# Antibody variants against a bacterial DNA-cytosine methyltransferase

This site on a bacterial DNA-cytosine methyltransferase posed a mixed chemical problem. A helix displayed nonpolar side chains, while the turns and loops around it exposed backbone groups and charges. A binder had to cover the greasy surface without stranding those polar groups away from water or a hydrogen-bond partner.

Target sequence: MKVFDKARHLRQQSTDAEALLWQYLRNRRLSGHKFRRQYPIGEYITDFACIAAGVIVELDGNHHAESEQRAYDDVRTLFLQTAGFRILRFWNHDVLDNLNDTLKAIEQTLSSPSPARRERGLGGEGSSP

Starting antibody Fv: VH: QVQLVQSGAEVKKPGASVKVSCKASGYNIRLHATNWMRQAPGQGLEWMGWIGQNDDFQTYADKFQGRVTFTLDTSISTAYMELSRLRSDDTAVYYCARILDGFPALDYWGQGTLVTVSS VL: DVVMTQSPLSLPVTLGQPASISCRSSQSLQTDSGVNVLHWYLQKPGQSPQLLIYLASNRFSGVPDRFSGSGSGTDFTLKISRVEAEDVGVYYCMQFTPDTSTFGQGTKLEIK

The predicted pose of the binder on its target:
């Protein structure tokens, strides 16, 4: 009984964080930028993407990646970055608990006019680095 | 079918500028950064940089910083490279290429554009 | 920045014999998870470069299995098990990151 309740709670946190952030990204609500949810780029599904600004937002749960998953995630990240995207990663609990900081970080990235050389690696709190 | 078609050969004098176009077909140019390379006669390949989703998101190799500008016209799926204050050692074939789907590599290249700089 | 050094720069080979090209980088090209971001290209005479091997060891679509890539970190090798006439051209290794990219000097493969 407690195991099922715990698993259900963890899934609900992930669903709630995504739904909460989408309420502020949809319909150009964040500084007029168009975000898409669950958007495919290459063979990868991104949580949220602003194609015109080259910004991807990813929400992560609190679990450890296995070694094969880490290599897959590295290739995925490198592909998206070399394809022209900046990736911001946030923990689900930070979206739920620190929404205003999350939105500020996304907005700051969106308002960067022309990233000079080496502006790759911008991101919020998340599973990386 | 993925294809990149570049503009034709150009002859320029020192001090002039050149703008090379790269028209993409068979993919969304906003989803694949366009890279630019050049190759002087008898020499190796040299990376110049890339442009992402718009004119404000690009990277230039240090050697070309301040002389090269990449732009994008997504309405006609075309990337541009403009090199200014040309010198005779800018004589080269210029190539555009795109990022391979799913991997950080270049798969499709344009046919190349010869730019000759001579007095 | 990253310097890519190829060896040899000129490689005459007898048809049907193996060939090996070395590429060394001044910095490790390996990510923390062990991915090596090193690619190999062939430029045949009069043509644009074509991708042969990506991420050190993966053959690109349509590339014959006589081509193979290996190595990690700073030392990489491209091998051709049996050289054919169509393999003539200049081979380049390439490191590729979001910030910078560098080609080796090229290795010109010719048939003796």
């Amino acid at each position: 009984m407690k195991v099922f309740d715990k698993a259900r709670h963890l899934r609900q946190q992930s669903t709630d964080a995504e739904a909460l952030l989408w309420q502020y990204l949809r319909n150009r609500r964040l500084s007029g930028h168009k975000f898409r949810r669950q958007y495919p780029i290459g063979e990868y599904i991104t949580d949220f993407a602003c194609i015109a600004a080259g910004v991807i937002v990813e929400l992560d749960g609190n679990h450890h990646a296995e070694s094969e998953q880490r290599a897959y995630d590295d290739v995925r990240t490198l592909f998206l970055q070399t394809a022209g995207f900046r990736i911001l990663r946030f923990w689900n609990h930070d979206v739920l608990d620190n929404l205003n900081d999350t939105l500020k970080a996304i907005e700051q990235t969106l308002s960067s006019p022309s990233p000079a050389r080496r502006e790759r690696g911008l991101g919020g709190e998340g599973s990386s680095p | 079918q993925v294809q990149l078609v570049q503009s034709g050969a150009e002859v320029k004098k020192p001090g002039a500028s050149v703008k090379v176009s790269c028209k993409a077909s068979g993919y969304n140019i906003r989803l694949h950064a366009t890279n630019w390379m050049r190759q002087a006669p008898g020499q190796g390949l040299e990376w110049m940089g890339w442009i992402g989703q718009n004119d404000d998101f690009q990277t230039y190799a240090d050697k070309f910083q301040g002389r090269v500008t990449f732009t994008l016209d997504t309405s006609i799926s075309t990337a541009y490279m403009e090199l200014s204050r040309l010198r005779s050692d800018d004589t080269a074939v210029y190539y555009c290429a795109r990022i391979l789907d799913g991997f950080p590599a270049l798969d499709y290249w344009g046919q190349g554009t010869l730019v000759t700089v001579s007095s | 920045d990253v310097v890519m050094t190829q060896s040899p720069l000129s490689l005459p080979v007898t048809l049907g014999q193996p060939a090996s090209i070395s590429c060394r980088s001044s910095q490790s090209l390996q990510t923390d998870s062990g991915v090596n971001v090193l690619h190999w290209y062939l430029q045949k005479p009069g043509q644009s470069p074509q991708l042969l091997i990506y991420l050190a060891s993966n053959r690109f679509s349509g590339v014959p299995d006589r081509f193979s890539g290996s190595g990690s970190g700073t030392d990489f090798t491209l091998k051709i098990s049996r050289v054919e006439a169509e393999d003539v051209g200049v081979y380049y290794c390439m490191q590729f990151t979001p910030d910078t990219s560098t080609f080796g000097q090229g290795t010109k493969l010719e048939i003796k």

All structures and binding changes were computed, and none was checked by experiment. Numbering is sequential along each chain; antibody residues are marked VH or VL, and all others belong to the target.

In the starting model, CDR-H3 and the VL loops covered the helix from Arg70 to Ala83, while CDR-H1 and CDR-H2 met its end and the neighbouring stretch from Ile51 to Gly54. Each design was made from, and compared with, the best one so far, called the working design.

## CDR-H2 and CDR-H1

VH Q58L replaced a CDR-H2 glutamine that only grazed Pro115. The change was predicted to be neutral and was not kept. Leucine found no lasting partner, and VH Ile99 lost contact with Ala83. The position probably lay too near the edge for its side chain to matter much.

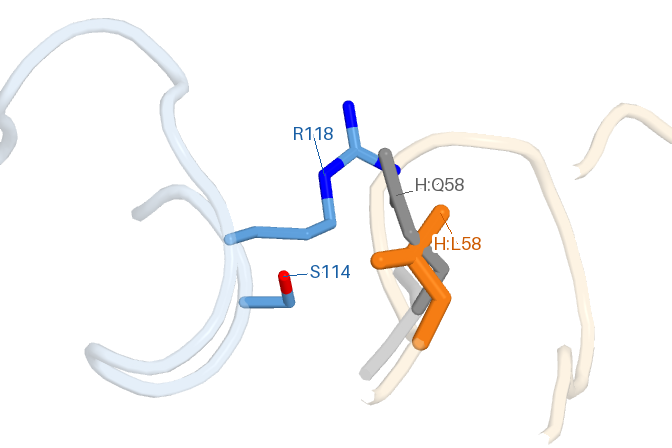
VH Q58L near Ser114 and Arg118, with the old side chain in gray, the new one in orange and target residues in blue. Each close-up shows one of several predicted models, with close polar atoms joined by dashes; the text goes by what most predictions agree on, which may be fewer bonds.

VH N54I put isoleucine in place of an asparagine hydrogen-bonded to the backbone of Ala52. This design ranked about level, so asparagine stayed. Isoleucine merely brushed Ala52, VH Gln53 lost its Gly54 contact and its bond to Gly84, and VH Asp56 parted from Pro113. These interactions may have been worth little more than the contacts with water they replaced.

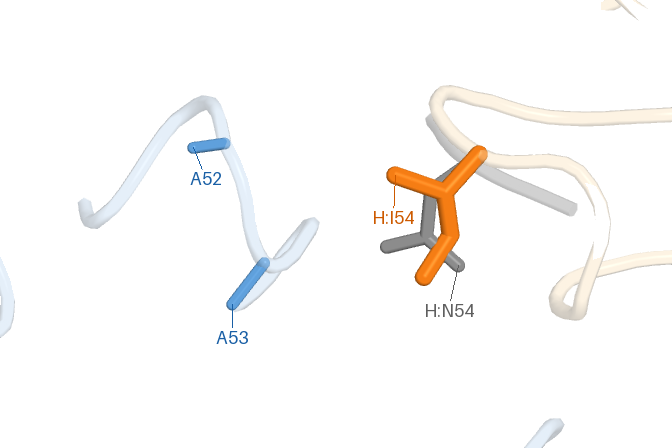
VH N54I beside the target's Ala52 and Ala53.

In CDR-H1, VH H32F exchanged a histidine in faint contact with Ala83 for phenylalanine. Predicted binding was stronger, and this became the working design. The new ring lay against Phe79, and VH Asp101 now reached Gly42 and the backbone of Glu43, close to that residue's negative charge. Some CDR-H2 contacts lapsed, including the bond from VH Gln53 to Ala83. Covering the aromatic Phe79 with a nonpolar ring was the likeliest source of the gain.

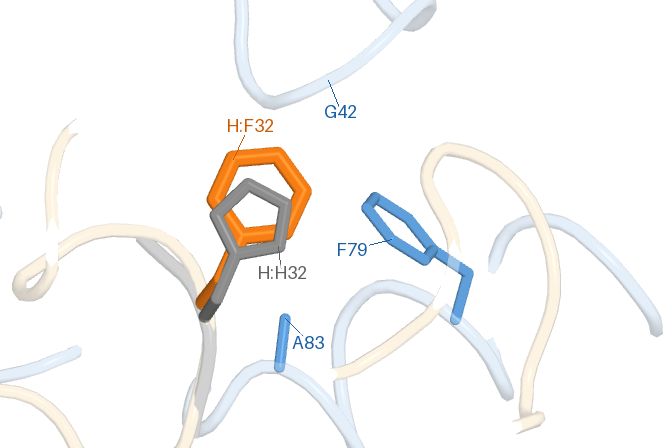
VH H32F with the target's Gly42, Phe79 and Ala83.

## Around the Glu43 loop and the helix

VH D101R reversed the charge of the CDR-H3 aspartate that touched Gly42 and bonded to the backbone of the acidic Glu43. It was predicted to impair binding severely and was dropped. Arginine rested against both residues and bonded to the Gly42 backbone, but the main-chain hydrogen bond between VH Ala33 and Ala83 disappeared. The long side chain may have disturbed the seating of the antibody, outweighing any relief of charge repulsion.

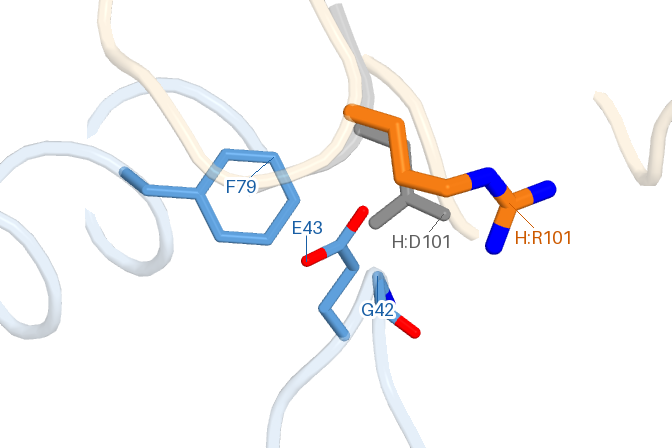
VH D101R with the target's Gly42, Glu43 and Phe79.

VL V35I slightly enlarged a CDR-L1 valine that sat against Ala71 and Val75. Predicted binding was essentially unchanged, and valine was retained. Isoleucine met the same residues, so its extra carbon apparently found nothing useful to cover.

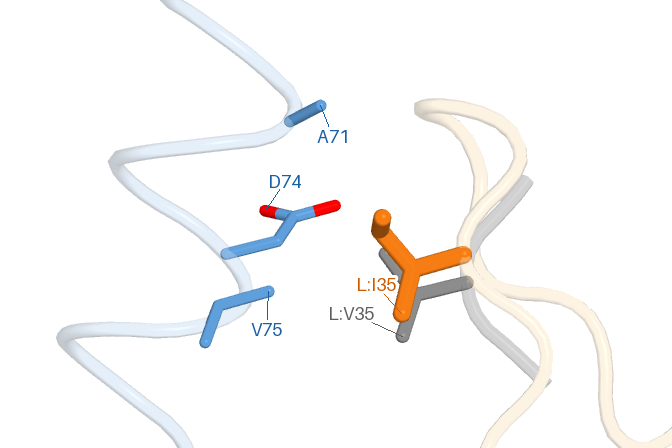
VL V35I beside the target's Ala71, Asp74 and Val75.

At the base of CDR-H3, VH D107A removed a carboxylate that had no persistent contact with the target. The change was predicted to be beneficial and was carried forward with VH H32F. Alanine did not reach the target either. VH Gln53 regained its bond to Ala83, while VH Asp101 let go of Gly42 and Glu43, ending the close approach of like charges. An indirect effect on loop shape or overall charge was plausible, though the contacts did not settle the cause.

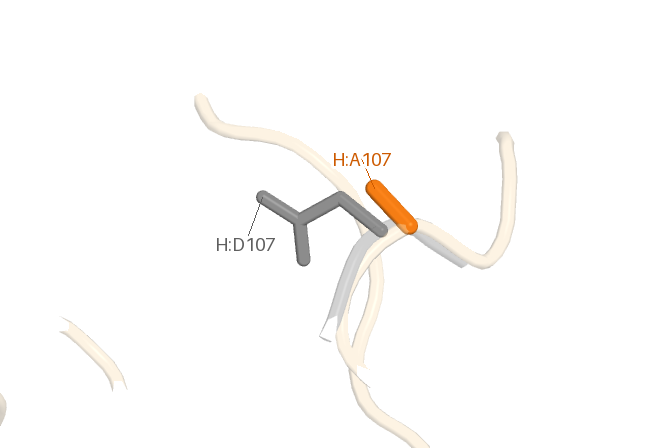
VH D107A, with no target residue near enough to be drawn.

## Hydrogen bonds flanking the nonpolar patch

VH Q53S shortened a CDR-H2 glutamine that lay against Gly54, Gly84 and Phe85 and bonded to the backbones of Ala83 and Gly84. The design ranked much the same and was set aside. Serine bonded instead to the backbones of Ile51, Ala52 and Gly54. With so much main chain available here, one set of polar partners seemed able to stand in for another.

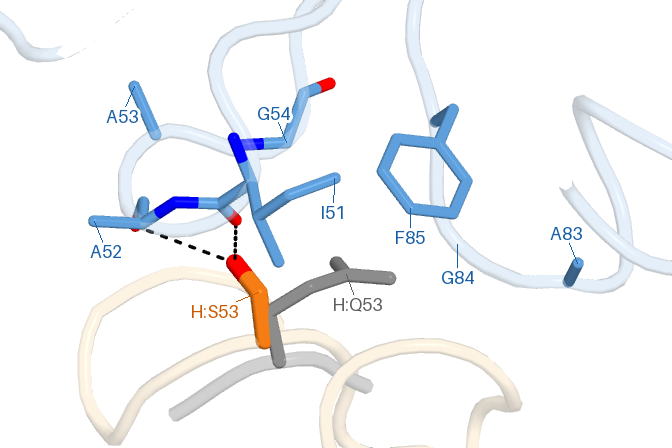
VH Q53S among target residues Ile51 to Gly54 and Ala83 to Phe85.

VL S33N altered a CDR-L1 serine that touched Arg70 and Ala71 and hydrogen-bonded to Asp74. The predicted effect was neutral, leaving the working design as it was. Asparagine contacted and bonded to both Arg70 and Asp74, and its backbone also bonded to Asp74. However, the Ala71 contact was gone, and VH Arg30 left Ile51. Those losses, or the cost of taking polar groups out of water, may have offset the added bonds.

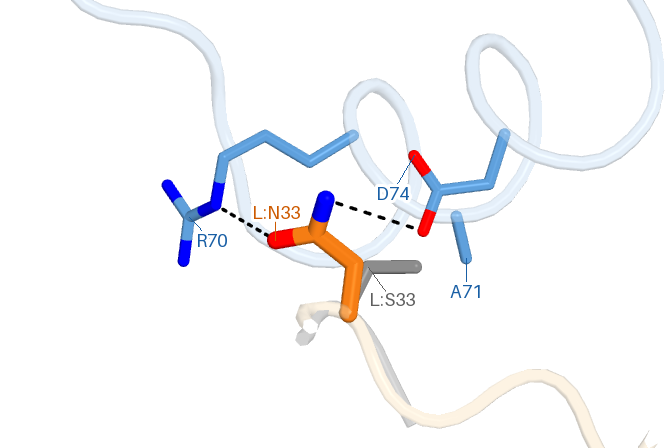
VL S33N with the target's Arg70, Ala71 and Asp74.

## Along the helix face

VH F103L swapped the CDR-H3 phenylalanine resting on Val75 for a smaller, branched side chain. It ranked neither better nor worse and was not adopted. Leucine made only glancing contact with Val75 and Phe79, which suggested that the ring's closer fit had contributed little.

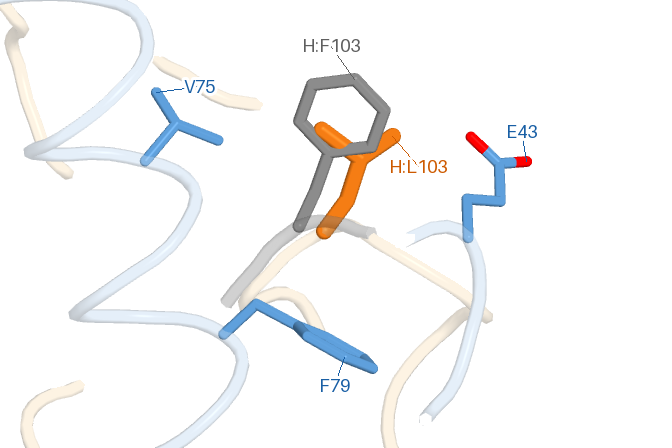
VH F103L near the target's Glu43, Val75 and Phe79.

VH F103M replaced the same ring on Val75 with flexible methionine. Predicted binding again held steady, and phenylalanine remained. Methionine preserved the Val75 contact. The position thus appeared tolerant of different nonpolar shapes, although no polar residue was tried.

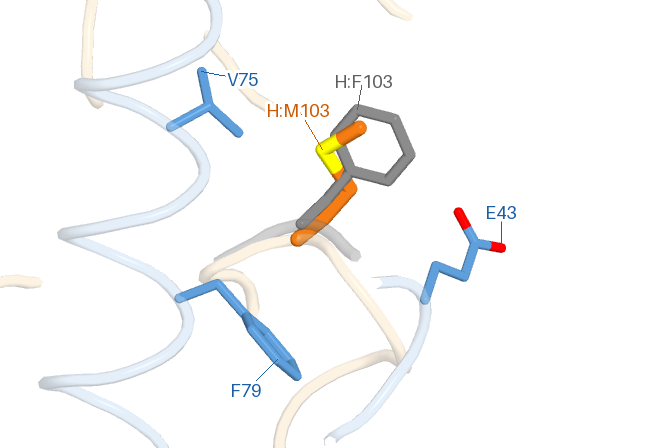
VH F103M near the target's Glu43, Val75 and Phe79.

In CDR-L3, VL P98N substituted asparagine for a proline nestled against Gln81 and Thr82. This was predicted to make no real difference, so proline was kept. Asparagine had no stable contact with the target, but a main-chain hydrogen bond appeared between VH Gln58 and Ala116. That bond may have compensated, or the proline's contacts may have been minor.

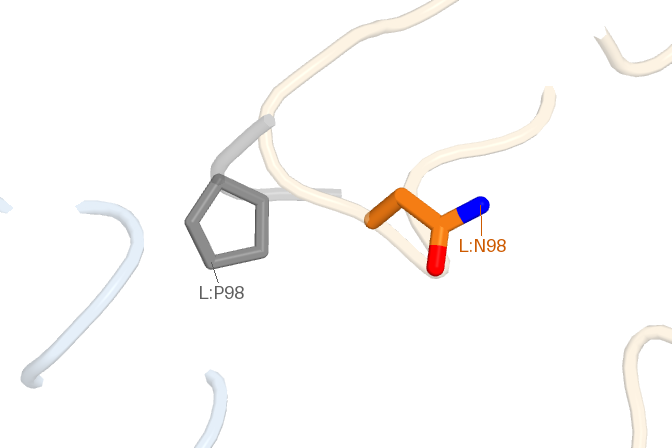
VL P98N, with the old binder laid onto the new pose and no target residue close enough to show.

VH G102Y added a large aromatic side chain to a CDR-H3 glycine whose backbone bonded to Tyr44. The result ranked alongside the working design and did not replace it. Tyrosine kept that bond and leaned on Glu43 and Tyr44. VH Asp101 gained a main-chain bond to Glu43 but also came near its charge again, so repulsion possibly cancelled the benefit of the added contact.

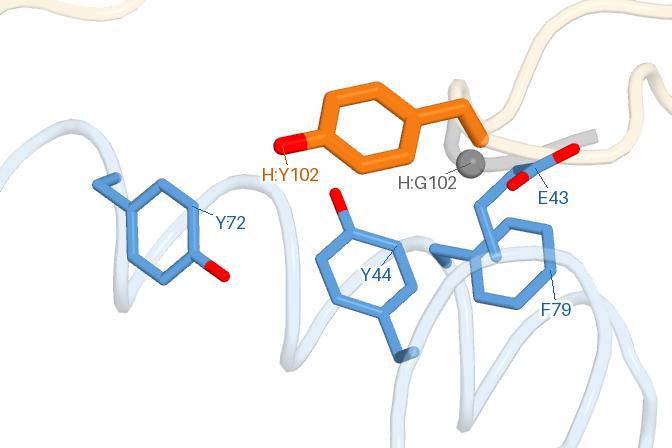
VH G102Y with the target's Glu43, Tyr44, Tyr72 and Phe79.

## The helix end and the CDR3 loops

VH A33M lengthened the CDR-H1 alanine that touched Ala83 and shared a main-chain hydrogen bond with it. Predicted binding was weaker, and alanine stayed. Methionine kept the bond and spread across Thr82, Ala83 and Gly84, but VH Trp50 lost contact with Gly84 and VH Gln53 with Phe85. The bulkier residue probably gained its contacts by crowding out its neighbours.

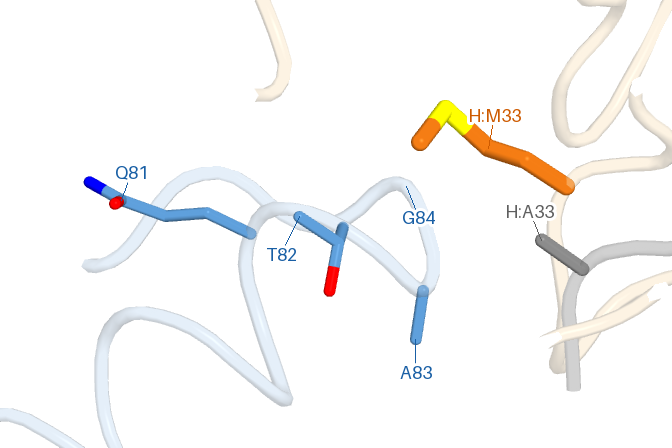
VH A33M beside the target's Gln81, Thr82, Ala83 and Gly84.

VH L100G removed the side chain of a CDR-H3 leucine that only skimmed Phe79. The change was predicted to improve binding and joined the working design. Contact with Phe79 remained marginal, VH Asp101 formed a main-chain bond with Glu43, and VH Phe103 came away from Val75. Glycine may have let the loop reach the Glu43 backbone without the close pairing of negative charges seen with VH G102Y.

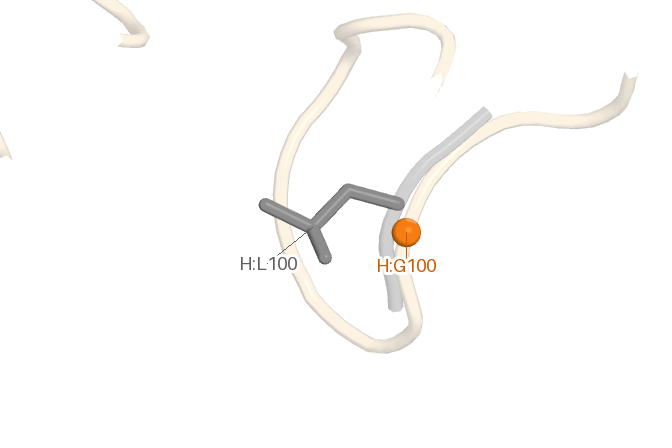
VH L100G, with no target residue within drawing range.

VL T100Q placed a longer polar side chain at a CDR-L3 position where threonine had no regular target partner. It was predicted to be neutral and was left out. Glutamine likewise made no lasting contact, consistent with a position outside the binding surface.

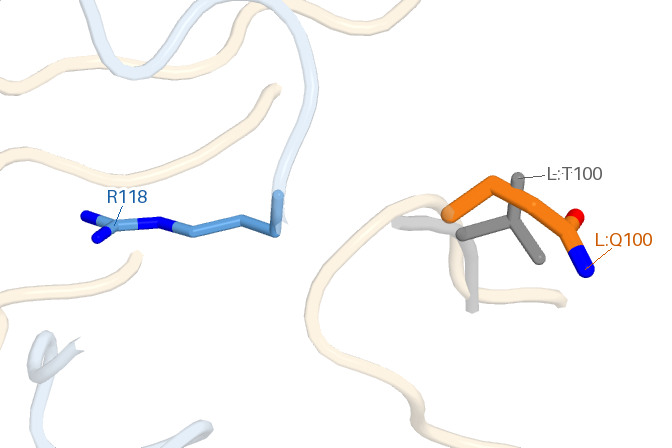
VL T100Q with the target's Arg118.

## The interface as a whole

The best design overall carried VH H32F/L100G/D107A with VL unchanged. It ranked far better than the start, and its interface was modelled with confidence.

Final sequence: VH: QVQLVQSGAEVKKPGASVKVSCKASGYNIRLFATNWMRQAPGQGLEWMGWIGQNDDFQTYADKFQGRVTFTLDTSISTAYMELSRLRSDDTAVYYCARIGDGFPALAYWGQGTLVTVSS VL: DVVMTQSPLSLPVTLGQPASISCRSSQSLQTDSGVNVLHWYLQKPGQSPQLLIYLASNRFSGVPDRFSGSGSGTDFTLKISRVEAEDVGVYYCMQFTPDTSTFGQGTKLEIK

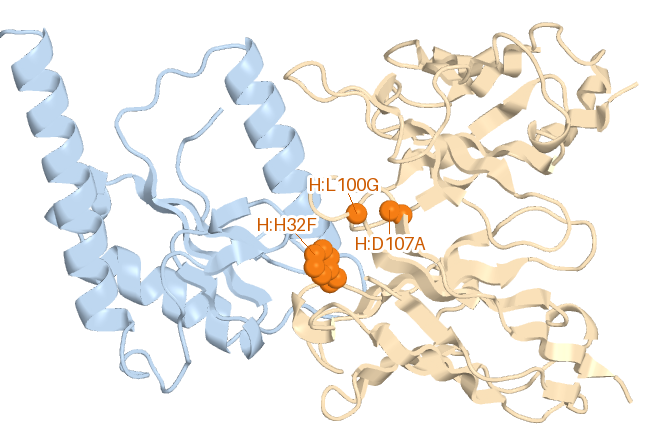
The final complex, with the target in pale blue, the antibody in pale orange and side chains that differ from the start as orange spheres.

The predictions favored a nonpolar cover for the helix. VH Phe32 supplied an aromatic partner for Phe79, while VH Ile99, VH Pro104 and VL Phe96 gathered around Thr82, and VL Val35 and VL Leu55 covered Val75. Hydrogen bonds bordered this patch, running from the backbones of VH Ala33, VH Asp101 and VH Gly102 to Ala83, Glu43 and Tyr44, respectively. Small polar side chains at VL 31 and 33 met Asp74, and either glutamine or serine at VH 53 engaged the target's exposed backbone.

The predictions also favored small residues at VH 33, 100 and 107, although the latter two had little or no direct contact. They argued against methionine's bulk at VH 33 and, most strongly, against arginine at VH 101, despite the acidic residue opposite. Extra contacts at VL 33 or VH 102 brought no predicted advantage. What the models preferred was a nonpolar ring beside Phe79, with room for the VH loops to bring their backbones up to the target.